# Binding a DUF4440 domain-containing protein from Acrobeloides nanus

Target sequence: MVLSQAQIDEIASNFHEKFVKFLALRDPLKVAACYEPNAVLIQSGQETKVWFGREQITQMLKLFLANYNPNAGDKLTQSLATPNGEYVILQGICEEGGNWKPYEVVLRKQSDGSYLITRDEFKV

Starting minibinder: SSEPLSFLETIDLVNDFVAALRASGKLSEAAIETAQSKVVDALAEKMAKGMPTEEEVEEVLAEVEEEVEEEEEEQ

Folding the sequences together gives this model.
Amino acid sequence: MVLSQAQIDEIASNFHEKFVKFLALRDPLKVAACYEPNAVLIQSGQETKVWFGREQITQMLKLFLANYNPNAGDKLTQSLATPNGEYVILQGICEEGGNWKPYEVVLRKQSDGSYLITRDEFKV
Amino acid sequence: SSEPLSFLETIDLVNDFVAALRASGKLSEAAIETAQSKVVDALAEKMAKGMPTEEEVEEVLAEVEEEVEEEEEEQ
Repeated sequence: MVLSQAQIDEIASNFHEKFVKFLALRDPLKVAACYEPNAVLIQSGQETKVWFGREQITQMLKLFLANYNPNAGDKLTQSLATPNGEYVILQGICEEGGNWKPYEVVLRKQSDGSYLITRDEFKV
Repeated sequence: SSEPLSFLETIDLVNDFVAALRASGKLSEAAIETAQSKVVDALAEKMAKGMPTEEEVEEVLAEVEEEVEEEEEEQ
């Protein structure tokens, strides 16, 4: 069965709203639980850094959320998916230090039908 | 440096610290994980009040390293 764009947008926006809500709570464990156990978090741009797996991502999130501004801008600009919805891709821009920077988040459908992040990339 | 660090610069110092501990061969992996967790928790607490300088981060790193080395020696 091929997903419609409306179905893709609904999956992406529901996930994005949940993720942003957890960021605003500044709860690194709740945010980390949105990632697969073996997910990767990627900083790209001038310098590449990678955090492999939920444990490394948790440690990074503890530092990231400590001074997080929940009012920083964030705009989901596009949602894509594989035809069967196994992967859903969120693309957007977020504000950091007065500048808007792109991000791309790849969700993977779990056996229970929920979605978790398998790959998260932000550019600096 | 007397200037507050960015989040990314702070992460760099923590990652370098953990890598140096591992390369030294002086601590078990469990002790290194404890050191990382203690550093992250201490820095997160400071960062909630304002971004630290490099000197402030290095002070935390040194304090935690000493504490973990003493704990490892006590059995």

All structures and binding outcomes here are computed predictions, not measurements.

## 1. Position 46

The first variant has methionine in place of the binder's Lys46, a second-helix residue with no lasting target contact. The change leaves predicted binding about as it was. Methionine makes no lasting contact either, and the starting design remains the running best.

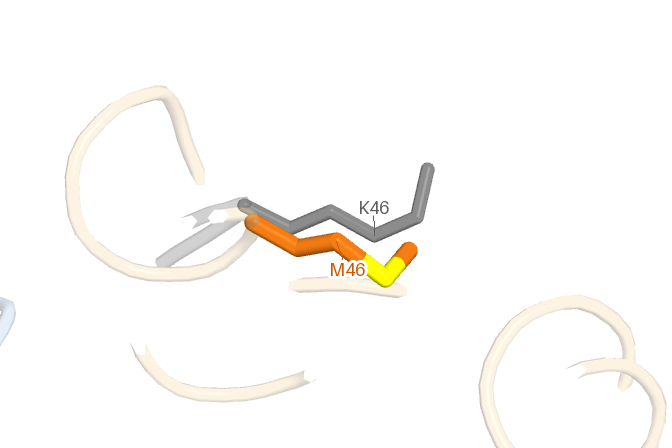
Methionine in place of Lys46, with the old side chain gray and the new orange; target residues, blue in these close-ups, are too distant to appear. In every panel, a dashed line is a polar contact in that particular model; some don't hold up in repeat predictions, and the text doesn't count them.

## 2. Positions 7, 11 and 50

This variant has valine in place of Phe7, tryptophan in place of Ile11 and isoleucine in place of Gly50. In the first helix, Phe7 rests against target Met60, Leu63 and Phe64, and Ile11 against Leu63; Gly50, in a loop, grazes target Asn67. The predicted result is a large loss for binding. No reliable pose emerges, and the three changes cannot be judged separately.

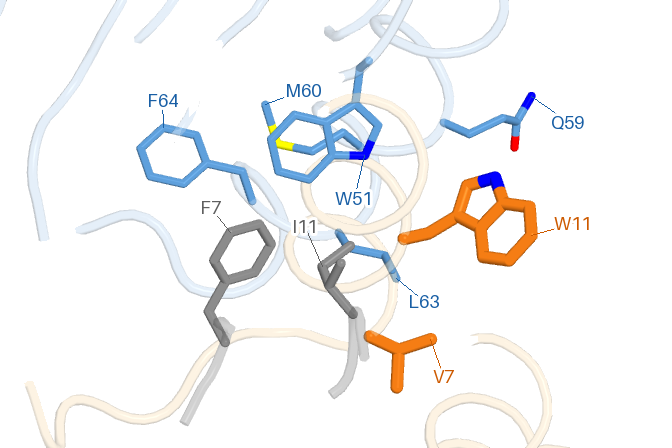
Valine in place of Phe7 and tryptophan in place of Ile11, overlaid on the earlier pose near target Trp51, Met60, Leu63 and Phe64.

## 3. Position 40

Threonine goes in place of Val40, which lies in the second helix against target Lys62 and Leu63. With this change, predicted binding weakens sharply. Threonine keeps both neighbours and adds packing and a hydrogen bond with target Gln59. That bond probably fails to repay placing a hydroxyl beside a nonpolar surface.

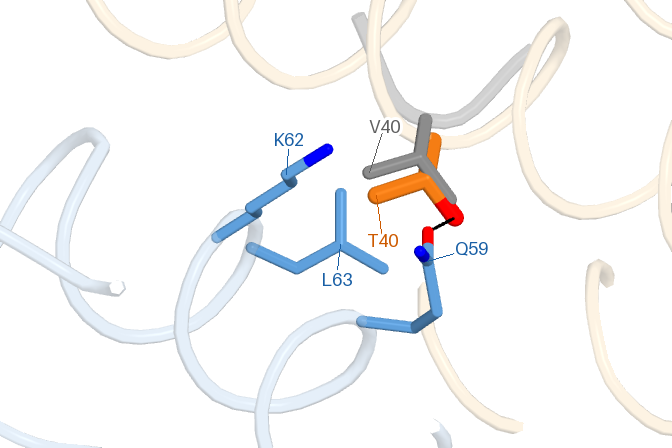
Threonine in place of Val40, with target Gln59, Lys62 and Leu63.

## 4. Position 47

Here proline stands in place of Met47, a second-helix residue that touches target Leu63 and forms a backbone hydrogen bond with target Asn67. The predicted verdict is a severely impaired binder. The complex has no dependable pose. Proline lacks an amide hydrogen and may distort the helix.

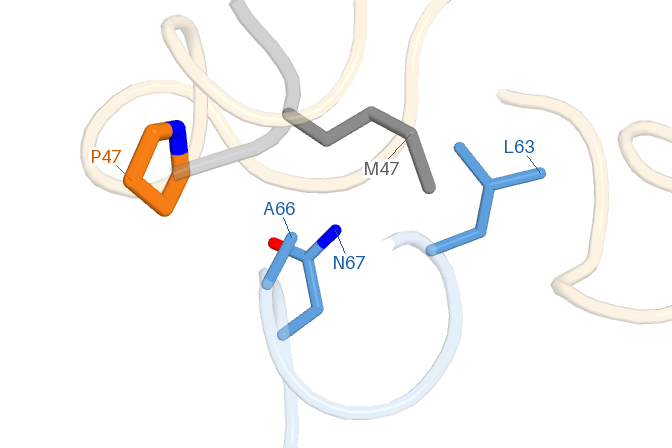
Proline in place of Met47, with target Leu63, Ala66 and Asn67.

## 5. Position 12

Asparagine is tried in place of Asp12, which forms a salt bridge from the first helix to target Lys49, despite lying near the like-charged target Glu47. The change greatly weakens modelled binding. Asparagine hydrogen-bonds to Glu47 but loses the bridge, suggesting that attraction to Lys49 outweighs the repulsion.

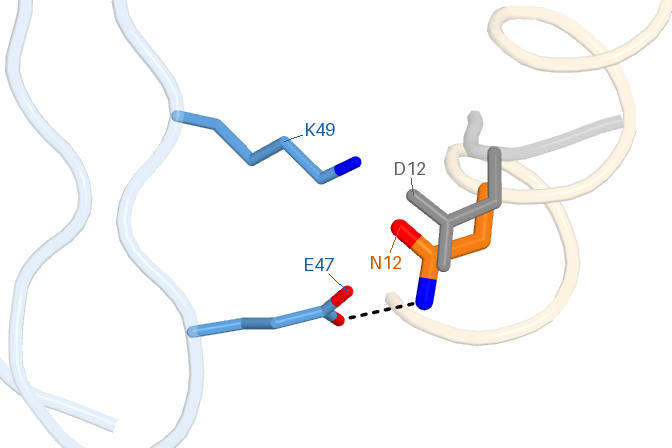
Asparagine in place of Asp12, with target Glu47 and Lys49.

## 6. Positions 37, 40 and 47

The second helix receives leucine in place of Ser37, glutamate in place of Val40 and phenylalanine in place of Met47. Ser37 only brushes target Gln59, while Val40 and Met47 both meet target Leu63. Predicted binding is greatly diminished, and the pose is uncertain. Charge or bulk beside Leu63 could be responsible, but neither is tested alone.

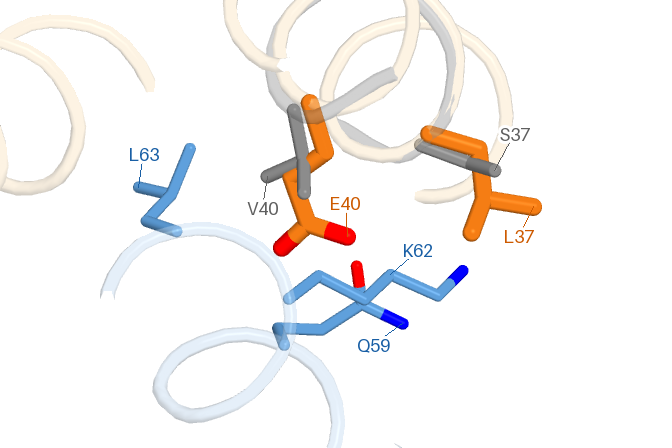
Leucine in place of Ser37 and glutamate in place of Val40, overlaid on the earlier pose near target Gln59, Lys62 and Leu63.

## 7. Position 36

This variant has serine in place of Gln36, a second-helix residue without a persistent target contact. The change reduces predicted binding substantially. Serine has no such contact either, so the interface offers no explanation; its lower helix propensity may matter.

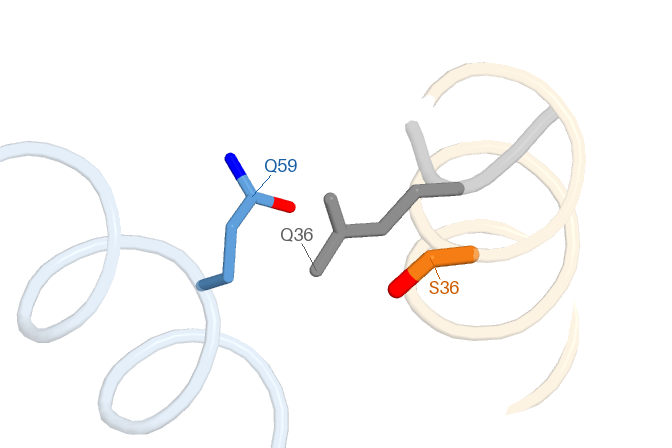
Serine in place of Gln36, with target Gln59.

## 8. Position 33

Tyrosine goes in place of Glu33, also in the second helix and without a regular target partner. This counts as a loss for predicted binding. The ring gains contact with target Glu55, which leaves the decline unexplained.

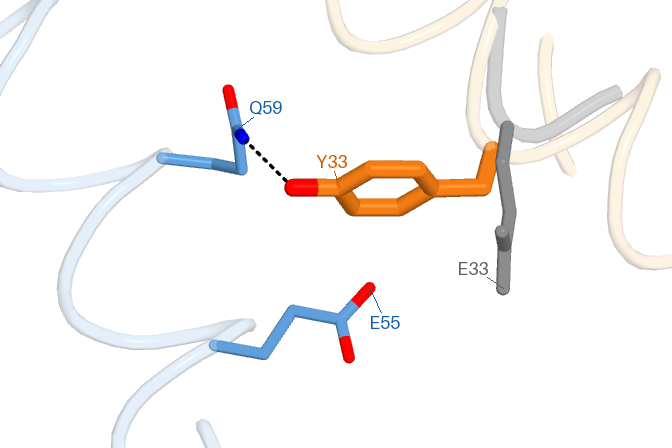
Tyrosine in place of Glu33, with target Glu55 and Gln59.

## 9. Position 12

Tryptophan is tried in place of Asp12, the partner of target Lys49. With it, modelled binding weakens. The ring lies against target Gln43 and Lys49 and hydrogen-bonds to Gln43, while binder Leu8 gains target Glu96 and Phe122. This packing may partly offset the lost salt bridge, since the decline is smaller than with asparagine.

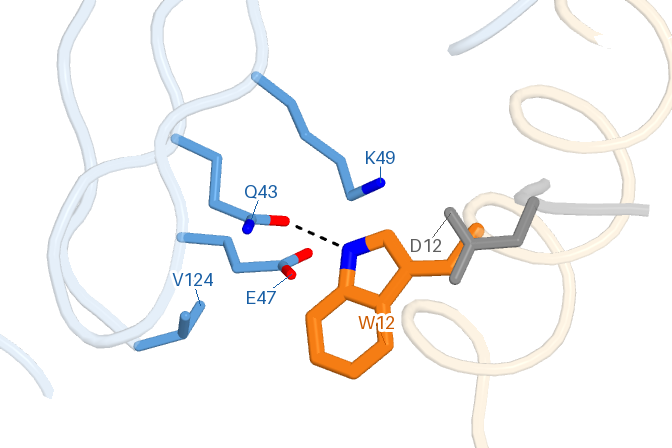
Tryptophan in place of Asp12, with target Gln43, Glu47, Lys49 and Val124.

## 10. Positions 7, 40 and 51

This variant has leucine in place of Phe7, isoleucine in place of Val40 and glutamine in place of Met51. Phe7 and Val40 flank target Leu63, and the loop residue Met51 rests on target Asn67. The prediction is an impaired binder. Ile40 adds target Gln59, but Leu7 misses target Met60, Gln51 hardly reaches Asn67, and binder Ile11 loses Leu63. Thinner packing overall is a plausible cause.

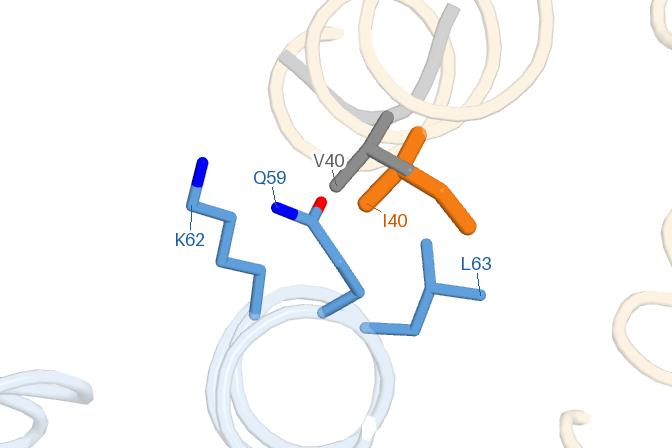
Isoleucine in place of Val40, with target Gln59, Lys62 and Leu63.

## 11. Positions 7, 41 and 44

The changes are tyrosine in place of Phe7, glutamate in place of Asp41 and serine in place of Ala44. Phe7 covers target Met60, Leu63 and Phe64; in the second helix, Asp41 forms a salt bridge with target Lys62, and Ala44 skims Lys62, Leu63 and Ala66. Together the changes markedly weaken predicted binding. Tyr7 retains only Phe64 and Glu41 loses the bridge, while Ser44 behaves like alanine. Either loss could contribute.

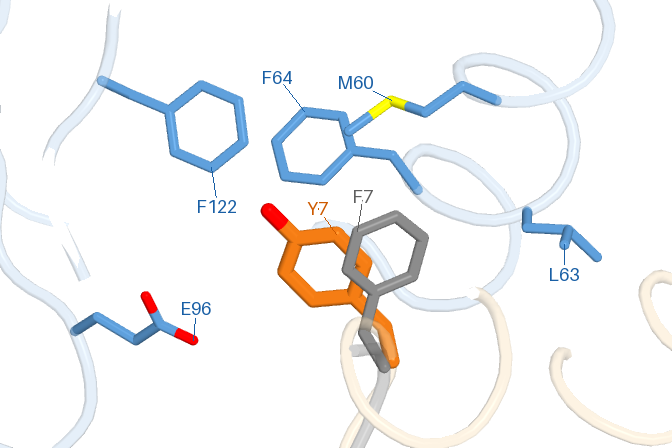
Tyrosine in place of Phe7, with target Met60, Leu63, Phe64, Glu96 and Phe122.

## 12. Position 11

Leucine goes in place of Ile11, which touches target Leu63. Predicted binding is enhanced, and this variant becomes the running best. Leu11 meets target Trp51 instead. Branching farther from the backbone probably helps it reach that ring, and also suits a helix.

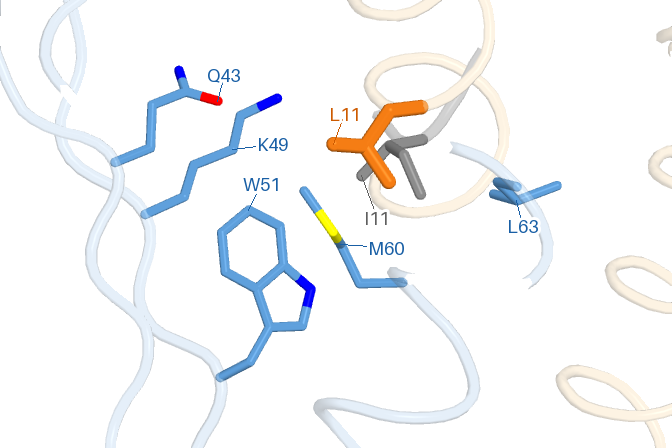
Leucine in place of Ile11, with target Gln43, Lys49, Trp51, Met60 and Leu63.

## 13. Position 47

Leucine is tried in place of Met47, the neighbour of target Leu63 and Asn67. The change cuts predicted binding sharply. Leucine touches target Leu63 and Ala66, but the backbone hydrogen bond disappears. Methionine's flexible, unbranched chain may let the backbones sit as that bond requires.

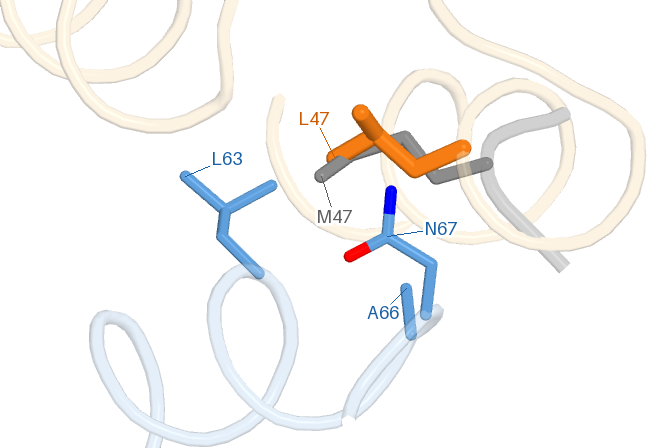
Leucine in place of Met47, with target Leu63, Ala66 and Asn67.

## 14. Positions 15, 20 and 42

This variant has glutamate in place of Asn15, serine in place of Ala20 and lysine in place of Ala42. Asn15, in the first helix, grazes target Lys49 and Trp51; neither alanine engages the target. The combination is a gain for predicted binding, and all three changes join the running best. Glu15 lies along Lys49 and forms a salt bridge with it, while Ser20 and Lys42 make no lasting contacts. The bridge is a likely contributor, though no variant isolates it.

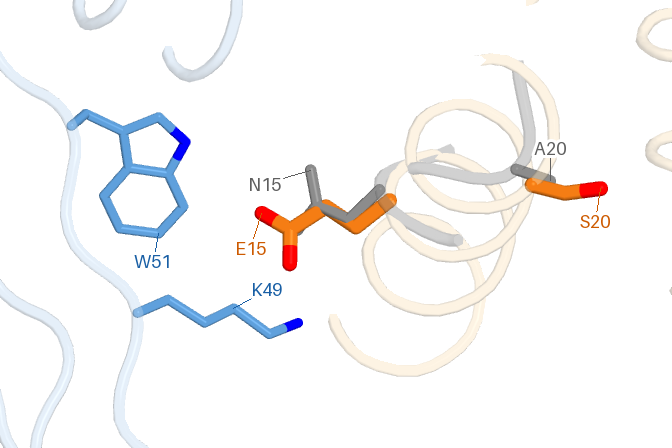
Glutamate in place of Asn15 and serine in place of Ala20, with target Lys49 and Trp51.

## 15. Position 8

Asparagine goes in place of Leu8, a first-helix residue resting on target Val124. With it, predicted binding holds roughly steady, and the running best keeps leucine. Asn8 merely brushes target Gln43, so the Val124 contact appears dispensable.

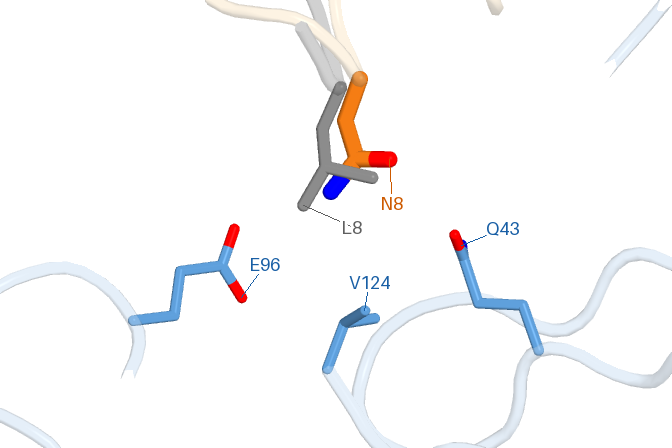
Asparagine in place of Leu8, with target Gln43, Glu96 and Val124.

## 16. Positions 15, 44 and 47

The changes are arginine in place of Glu15, valine in place of Ala44 and isoleucine in place of Met47. Glu15 pairs with target Lys49, Ala44 skims the target helix, and Met47 engages target Leu63 and Asn67. The predicted verdict is a much poorer binder.

Arg15 contacts target Lys49 and Trp51 and hydrogen-bonds to the target's Val50 backbone. Val44 meets target Lys62, Leu63 and Ala66, Ile47 meets Ala66 and Asn67, and Leu11 gains target Met60. These additions apparently cannot offset losing the Glu15 salt bridge and Met47's interactions.

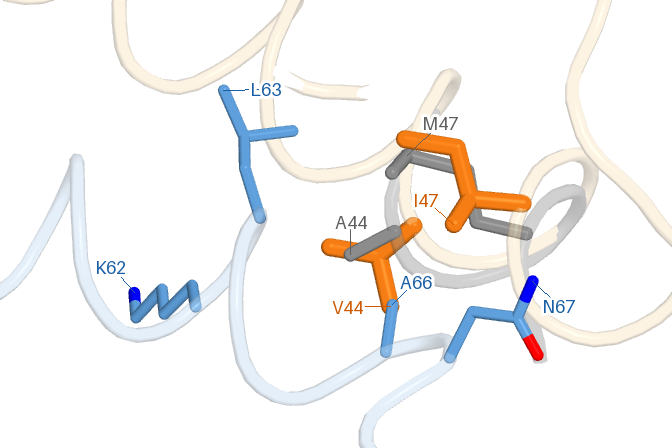
Valine in place of Ala44 and isoleucine in place of Met47, with target Lys62, Leu63, Ala66 and Asn67.

## 17. Position 10

Isoleucine is tried in place of Thr10, a first-helix residue with no sustained target contact. The change strengthens predicted binding and enters the running best. Ile10 also stays clear of the target, and the only new proximity, binder Glu15 to the like-charged target Glu47, does not explain the gain. Better packing within the binder is one possibility.

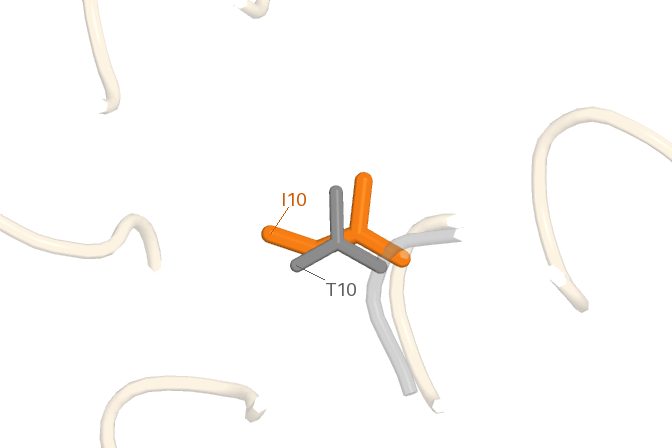
Isoleucine in place of Thr10, with no target residue near enough to show.

## 18. Positions 7, 47 and 48

This variant has isoleucine in place of Phe7, asparagine in place of Met47 and methionine in place of Ala48. Phe7 and Met47 both contact target Leu63, while Ala48, in the second helix, grazes target Ala66. Predicted binding is heavily diminished, with no trustworthy pose. Disturbing two Leu63 partners may be responsible, but the individual effects are unknown.

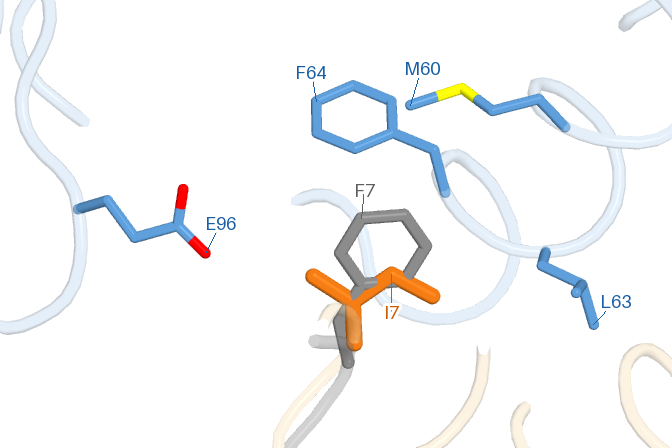
Isoleucine in place of Phe7, with target Met60, Leu63, Phe64 and Glu96.

## What the predictions favor

The best design is variant 17, which carries Ile10, Leu11, Glu15, Ser20 and Lys42. Its modelled interface is confident, and its predicted binding is far better than the starting design's.

Final sequence: SSEPLSFLEILDLVEDFVASLRASGKLSEAAIETAQSKVVDKLAEKMAKGMPTEEEVEEVLAEVEEEVEEEEEEQ

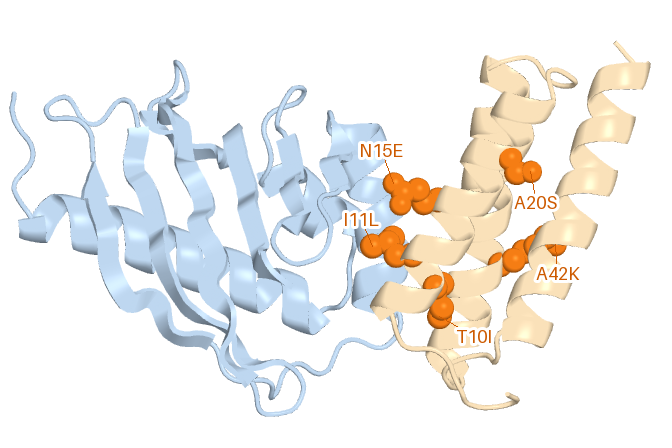
The final complex, with the target pale blue, the binder pale orange and side chains that differ from the start as orange spheres.

Against the target helix, the predictions favor closely fitted nonpolar side chains: Phe7 on Met60, Leu63 and Phe64, Val40 on Gln59, Lys62 and Leu63, and Met47 on Leu63 with its backbone bond to Asn67. Every variant altering these binder positions fares worse, although Phe7 is never changed alone. Binder Asp41 pairs with target Lys62 and binder Met51 rests on target Asn67; neither is tested separately.

Against the target strands, they favor leucine at binder position 11, covering Lys49 and Trp51, and acidic side chains at 12 and probably 15, both pairing with Lys49. Position 8 is more forgiving. Away from the interface, they favor isoleucine at 10 and keeping Gln36 and Glu33.

The changes to avoid are a hydroxyl at 40, proline or leucine at 47, and removal of the charge at 12, even when the replacement brings extra contacts.